Editing a minibinder against a NUDIX hydrolase from Verrucomicrobiaceae

Target sequence: MVSNSFPSQSGNYFYEPVMQASAIPYEVTEEGIRVCLIATQNKKRWVFPKASQEGRCSREVAIRAAQEEAGVSGRISEKPVGHYKRLKGSCLYLVEVFPLEVTAYLRGWREIGERQRRWMDATQAAQVLVNPELQDMLWRALKALGPQVAAGAMQSGRVREQMS

Starting binder sequence: MTAEQLKIFFAILREFRQAIEEAKAKNGGKHSDEVDQAIVAEFKAKLKKEGLEQYSSVLDDLAKMMKAAN

The predicted pose of the binder on its target:
Amino acid sequence: MVSNSFPSQSGNYFYEPVMQASAIPYEVTEEGIRVCLIATQNKKRWVFPKASQEGRCSREVAIRAAQEEAGVSGRISEKPVGHYKRLKGSCLYLVEVFPLEVTAYLRGWREIGERQRRWMDATQAAQVLVNPELQDMLWRALKALGPQVAAGAMQSGRVREQMS
Amino acid sequence: MTAEQLKIFFAILREFRQAIEEAKAKNGGKHSDEVDQAIVAEFKAKLKKEGLEQYSSVLDDLAKMMKAAN
């Protein structure tokens, strides 16, 4: 049977990765950087906003993911801080990740009320991101922002911290 | 990736998939780890020439998926 050739692009693509892009929405505060996370649909994990690329520029996709899933917009980095891979079923996903400095909050967005949104400082985010690949993306984003974060934190005039 | 990089990336991935399947066909329908690893190394070099080296571990994952599927 030679009629059973490989499926076309409209069929299953076991060997072609699905491209996605993700944003790490962040704000620099006097206490340091905080990042925006969203709960998964089953509410068991915290993740960054993410959407399928489908041939579009990954920066644009990451911007839309932040708007539609987290209700934020802002200035996205020119280049991704990294990428990660995810195998789900028989599909390989390749996710490019961009920090996005939040400059505006949307009043309504596509997934408002369906996915919980939460702002966390870097330490808290690292603790709730149980997926090692997402932790790596967080650390790469923080490393890329380090000078800005350090400058902001030093200017806060913090009350002397408690000893533990 | 830019749109142009995506076109190049997927073209290389399609060639890679074809090379793995051709090697399997020549080996009685079975994957050979040594042959597949050589193909992976060859195509990682192709990605490097196109400035896409940072994505080269995708070929390791695809090879594993293709082996597991058959």

The target's site combines strand residues (Met19, His83, Lys85, Leu87, Leu92, Leu94, Glu96), a loop from Asn12 to Pro17, and a patch around Gln53 and Ser58. The binder meets it with its N-terminus and its first and third helices. All structures and outcomes here are model predictions, and experiments might show otherwise.

Each mutant is made from, and compared with, the template, the best design so far. Edited residues belong to the binder, and the partners they touch belong to the target.

1. The edits are leucine 6 to isoleucine, phenylalanine 10 to glutamate and leucine 62 to alanine. In helix 1, Leu6 touches Met19, and Phe10 covers Glu16, Pro17 and Met19; in helix 3, Leu62 meets Tyr15 and Leu92. Would these edits impair recognition? Prediction: Yes, severely. The mutant has no reliable placement on the target. Lost hydrophobic bulk and a new negative charge near Glu16 are plausible causes.

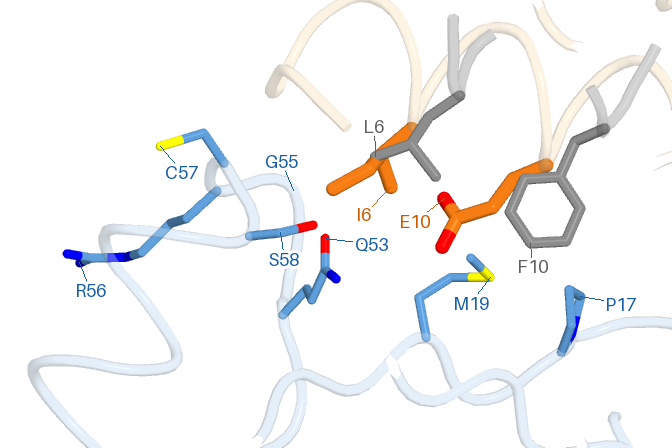
Leucine 6 to isoleucine and phenylalanine 10 to glutamate near target Pro17 and Met19, with old side chains gray, new ones orange and target residues blue. Here and below, any dashes link polar atoms that lie close in one sampled model; the text counts only contacts that most of the models share.

2. Arginine 14, which forms a salt bridge from helix 1 to Glu16, goes to glycine, and asparagine 70, free at the C-terminus, to arginine. What is the expected outcome? Prediction: Probably diminished binding. Neither new residue holds a contact. Glycine gives up the salt bridge and may also loosen the helix.

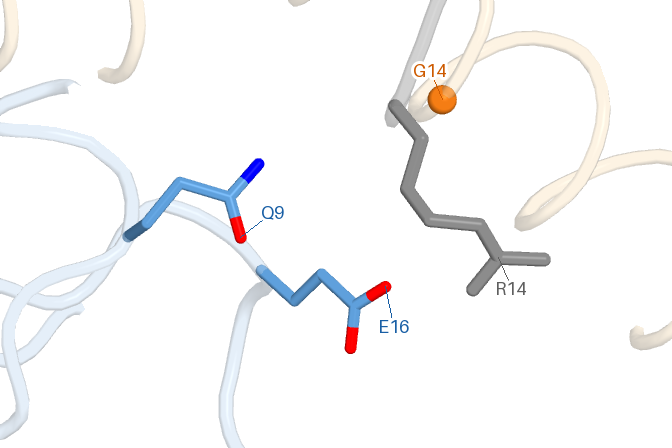
Arginine 14 to glycine, with target Gln9 and Glu16.

3. In helix 3, glutamine 54 goes to valine and methionine 65 to glutamine. Gln54 makes a backbone hydrogen bond with His83, while Met65 lies against Leu87 and Leu92. Does binding improve on the template? Prediction: No, it declines. The docking becomes uncertain, perhaps because a polar amide suits the two leucines poorly and valine is a weak helix former.

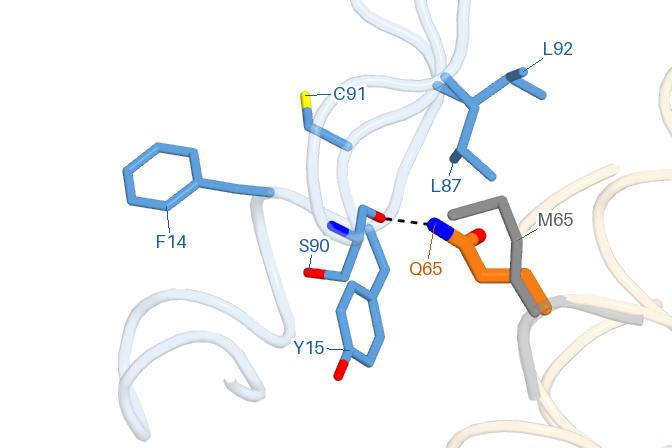
Methionine 65 to glutamine, with target Tyr15, Leu87 and Leu92.

4. Helix 3 takes glutamine 54 to asparagine, aspartate 61 to alanine and alanine 69 to glutamine. Gln54 bonds with His83, Asp61 pairs with Lys85, and Ala69 grazes Tyr15. What is this likely to do to binding? Prediction: Likely diminish it. Asn54 keeps the backbone bond, Ala61 touches Lys85 and Leu92, and Gln69 reaches the target's Phe14. These contacts apparently fail to repay the lost salt bridge.

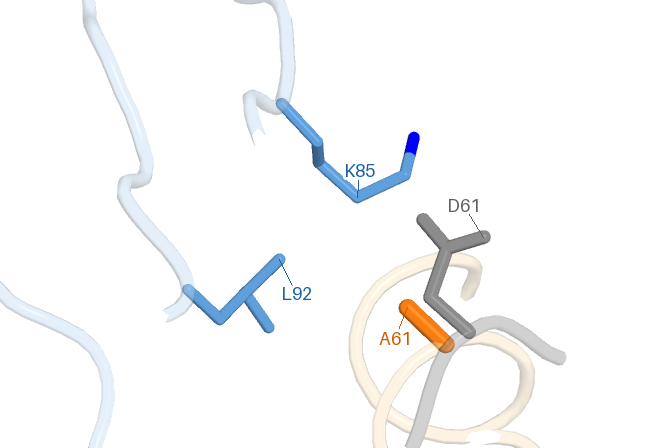
Aspartate 61 to alanine, with target Lys85 and Leu92.

5. Consider arginine 14 to phenylalanine and arginine 17 to glutamine, in helix 1. Arg14 pairs with Glu16, and Arg17 rests on Tyr15. Does this raise, lower or preserve binding? Prediction: It raises it, and both edits enter the template. The new phenylalanine meets the target's own Phe14, while Gln17 touches that ring and Tyr15 and hydrogen-bonds to the Tyr15 backbone. Elsewhere, binder Phe9 gains Met19 and Phe10 loses Pro17. A closer fit to the aromatic loop seems to outweigh the salt bridge.

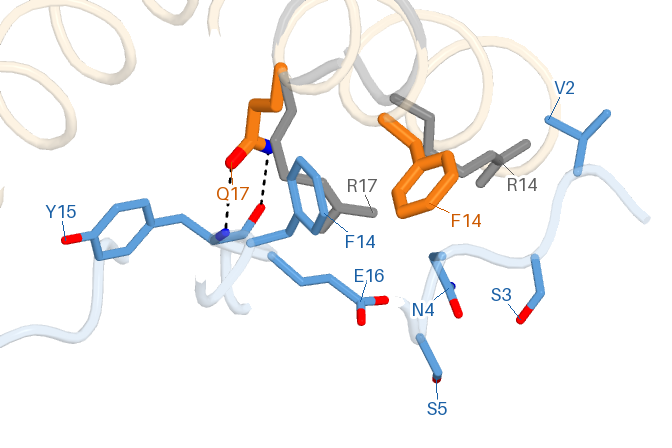
Arginine 17 to glutamine and arginine 14 to phenylalanine, with target Phe14, Tyr15 and Glu16.

6. The edits are glutamine 17 to methionine and alanine 69 to tyrosine. Gln17 grips the aromatic loop, and Ala69 only brushes Tyr15. Would they impair recognition? Prediction: Yes, greatly. No dependable complex emerges. Methionine cannot replace the amide's hydrogen bond to the Tyr15 backbone, and tyrosine may crowd the end of helix 3.

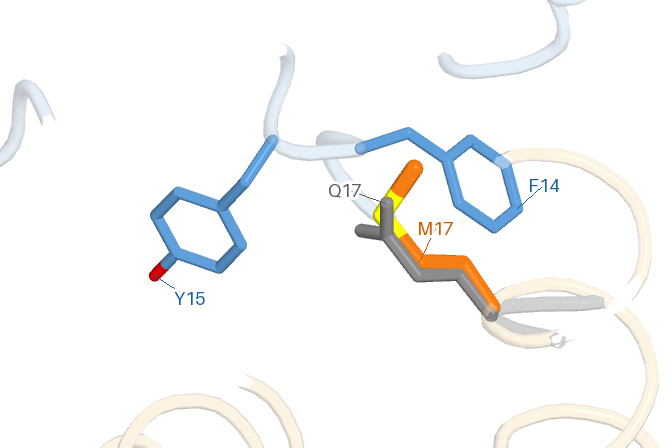
Glutamine 17 to methionine, laid onto the earlier design's pose, with target Phe14 and Tyr15.

7. Phenylalanine 9 goes to valine, phenylalanine 10 to glycine and methionine 66 to aspartate. Phe9 touches Met19 and Leu94, Phe10 touches Glu16 and Met19, and Met66, in helix 3, touches Tyr15. What outcome is expected? Prediction: Probably much weaker binding. The binder finds no convincing position, plausibly because three large nonpolar side chains disappear at once.

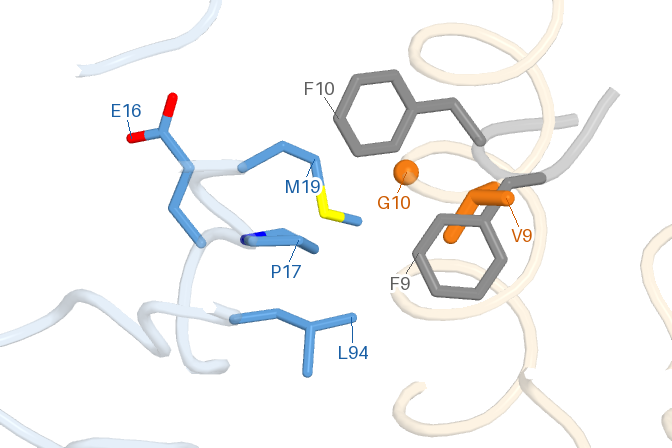
Phenylalanine 9 to valine and phenylalanine 10 to glycine, with target Glu16, Pro17, Met19 and Leu94.

8. Leucine 6, against Met19 and Gly55, goes to serine, and phenylalanine 14, against the target's Phe14, to threonine. Does this mutant bind better than the template? Prediction: No, it binds less well. Ser6 hydrogen-bonds to Gln53, Thr14 touches Tyr13, and binder Phe10 picks up Pro17 and Val18. Small polar groups seem poor substitutes for the original hydrophobic cover.

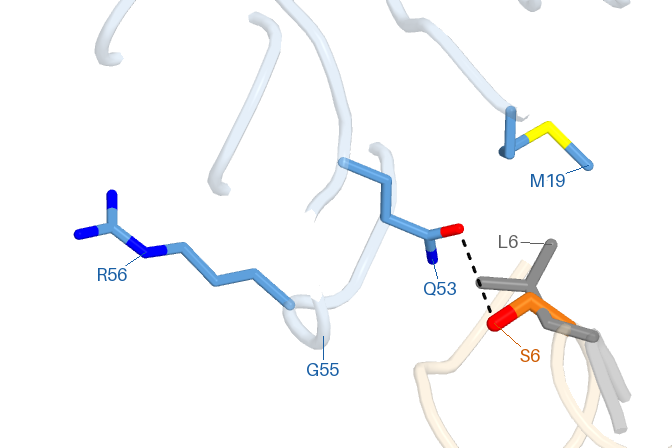
Leucine 6 to serine, with target Met19, Gln53 and Gly55.

9. The edits are methionine 1 to arginine and phenylalanine 10 to methionine. The N-terminal Met1 makes backbone hydrogen bonds with Ser58 and Glu96 and leans on the latter; Phe10 touches Glu16 and Met19. What is the likely effect on binding? Prediction: Likely a steep drop. Arg1 merely skims Cys57, Met10 lies on Pro17, Val18 and Met19, and binder Leu6 loses Gly55. Release of the N-terminal anchor may explain much of this.

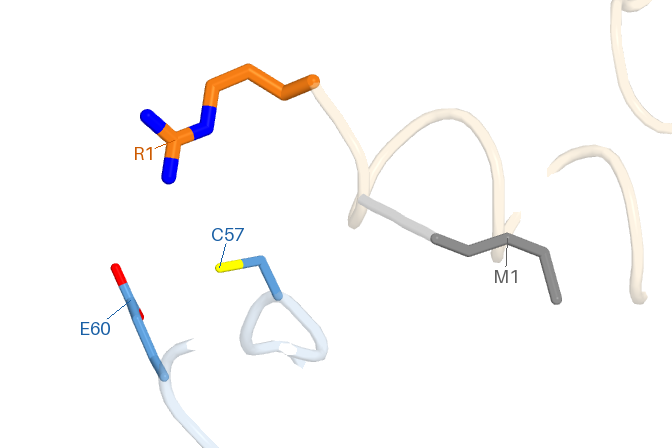
Methionine 1 to arginine, with the old binder laid onto the new pose, beside target Cys57 and Glu60.

10. Consider methionine 1 to phenylalanine and phenylalanine 10 to histidine, again at the Ser58 and Glu96 anchor and over Glu16 and Met19. Does binding rise, fall or hold? Prediction: It falls. Phe1 retains the backbone bonds and touches Met19 and Glu96, while His10 keeps both partners. The contacts do not explain the loss, though histidine's greater polarity could matter.

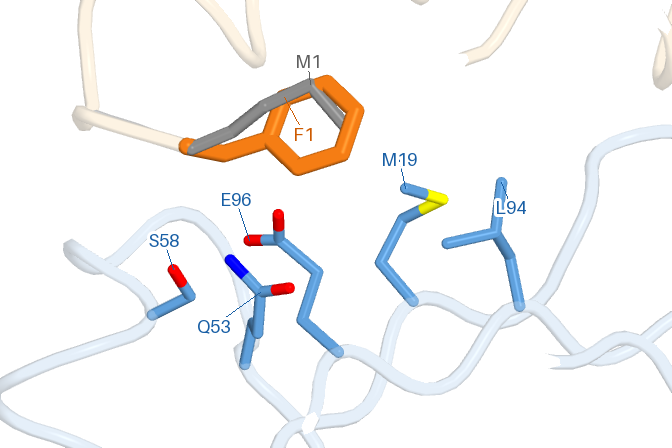
Methionine 1 to phenylalanine, with target Met19, Ser58 and Glu96.

11. Lysine 24, grazing Asn12 from helix 1, goes to threonine, and valine 58, resting on Leu94 from helix 3, to leucine. Would this impair recognition? Prediction: Yes, it would. Thr24 has no lasting contact, and Leu58 shifts to Leu92. The binder's Phe14 gains Phe6, and its Glu21 hydrogen-bonds to Ser8 and Ser10. These additions leave the decline unexplained, although leucine's shape may fit less well.

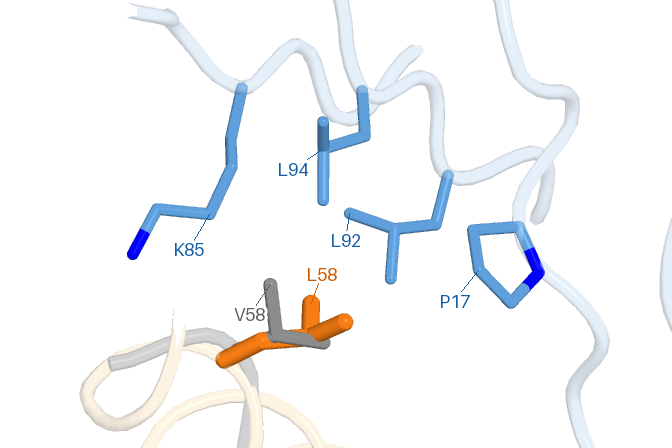
Valine 58 to leucine, with target Pro17, Lys85, Leu92 and Leu94.

12. The edits are methionine 1 to asparagine, leucine 6 to lysine and valine 58 to lysine. Met1 holds Ser58 and Glu96, Leu6 touches Met19 and Gly55, and Val58 touches Leu94. What is the expected result? Prediction: Probably greatly diminished binding. No trustworthy arrangement is found. Both lysines would bring charge to largely nonpolar surfaces, where burying it is costly.

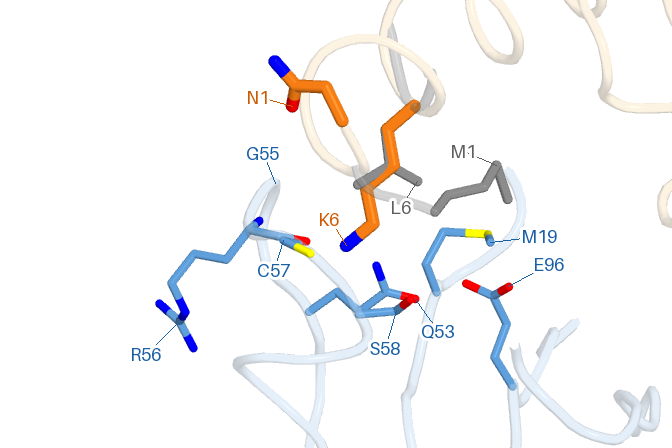
Methionine 1 to asparagine and leucine 6 to lysine, laid onto the earlier design's pose, with target Met19, Gly55, Ser58 and Glu96.

13. Glutamine 17, bonded to the Tyr15 backbone, goes to serine, and tyrosine 55 to isoleucine. Tyr55, in helix 3, lies across His83, Leu94 and Glu96 and hydrogen-bonds to Glu96. Is binding better than the template's? Prediction: No, it declines sharply. The binder's placement is unresolved. Serine may be too short to reach the loop, and isoleucine lacks a broad ring to cover the strands.

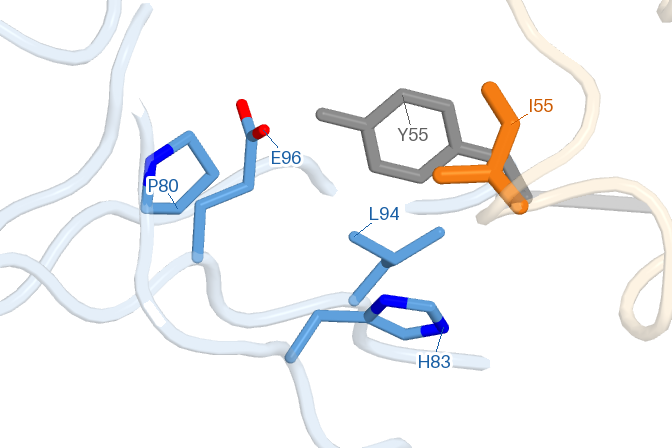
Tyrosine 55 to isoleucine, laid onto the earlier design's pose, with target His83, Leu94 and Glu96.

14. The edits are leucine 6 to valine, phenylalanine 14 to glutamine and leucine 62 to alanine. The old side chains touch, respectively, Met19 and Gly55, the target's Phe14, and Tyr15. What is likely to happen to binding? Prediction: Likely a large loss. The complex is poorly defined, perhaps because hydrophobic surface shrinks on both helices. Both mutants carrying Ala62 fare badly, but both also alter other contacts.

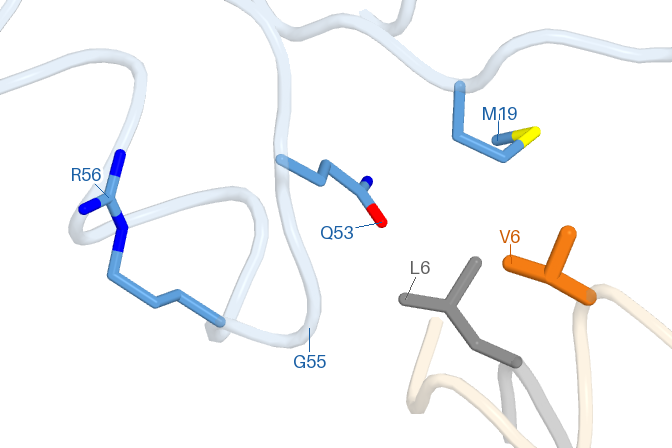
Leucine 6 to valine, with target Met19, Gln53 and Gly55.

15. Consider tyrosine 55 to phenylalanine and aspartate 60 to glutamate, in helix 3. Tyr55 covers His83, Leu94 and Glu96, bonding to the last; Asp60 has no steady partner. Is binding raised, lowered or preserved? Prediction: Raised, and the template takes both edits. Phe55 keeps all three partners without the hydrogen bond, and binder Leu6 gains Gln53. The ring therefore seems to matter more than the hydroxyl. Glu60 stays clear of the target but may help by favoring the helix.

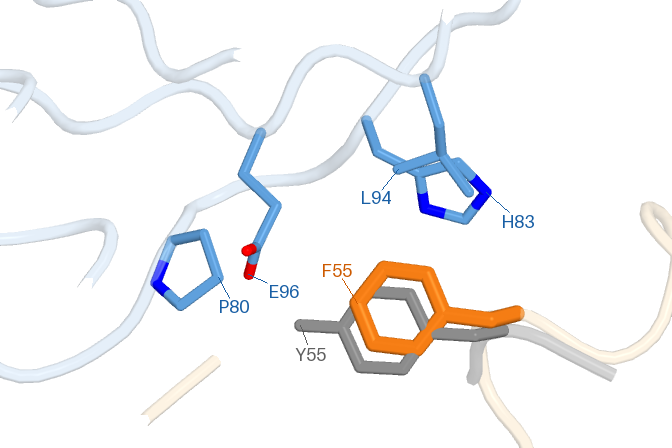
Tyrosine 55 to phenylalanine, with target His83, Leu94 and Glu96.

16. The edits are phenylalanine 14 to methionine, valine 40 to isoleucine and valine 58 to isoleucine. Binder Phe14 meets target Phe14, Val40 sits away from the interface in helix 2, and Val58 now only brushes Pro17, Lys85, Leu92 and Leu94. Would they impair recognition? Prediction: No, recognition improves, and all three are kept. Met14 still touches the target's Phe14, which binder Met66 now reaches too. Ile58 settles against Pro17 and Leu92, while Ile40 makes no contact. Isoleucine 58 may fill a gap while keeping valine's branching, which leucine lacks, but its share cannot be separated.

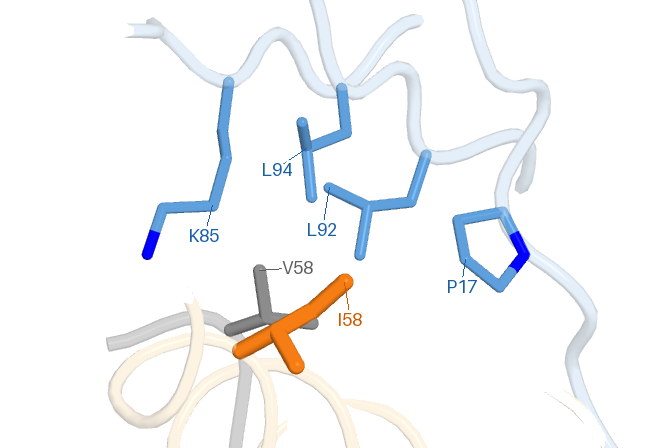
Valine 58 to isoleucine, with target Pro17, Lys85, Leu92 and Leu94.

This last mutant is the best overall, with a confidently modelled interface and much better predicted binding than the start. It carries Met14, Gln17, Ile40, Phe55, Ile58 and Glu60.

Final binder sequence: MTAEQLKIFFAILMEFQQAIEEAKAKNGGKHSDEVDQAIIAEFKAKLKKEGLEQFSSILEDLAKMMKAAN

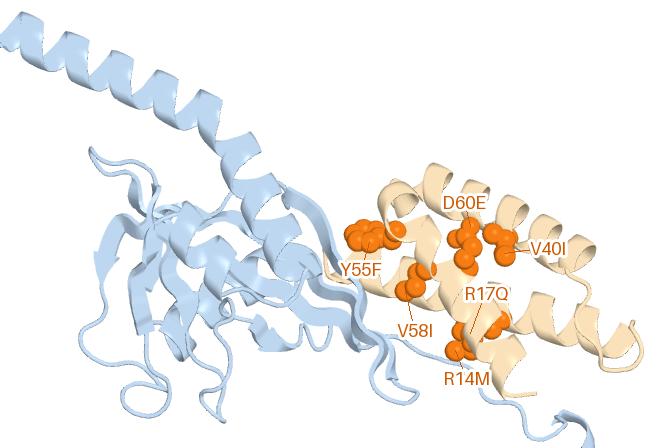
The whole final complex, with the target pale blue, the binder pale orange and side chains that differ from the start as orange spheres.

For this target, the predictions favor broad hydrophobic cover held by a few polar anchors, though every mutant combines edits, so single-position preferences are inferences. They favor Met1 with its backbone bonded to the target's Ser58 and Glu96, and Leu6, Phe9 and Phe10 around the target's Met19. The target's Phe14 and Tyr15 loop suits a large nonpolar side chain at binder position 14, glutamine at 17 to bond with the loop backbone, and methionine at 66. On helix 3, the favored residues are phenylalanine at 55 over His83 and Leu94, isoleucine at 58 against Pro17 and Leu92, aspartate at 61 opposite Lys85, and methionine at 65 on Leu87 and Leu92.

The predictions disfavor shrinking the hydrophobic side chains, including Leu62, putting charged or polar groups in their place, and replacing Gln17 with methionine or serine. Extra contacts alone are a poor guide, since several mutants gain new ones and still lose predicted binding.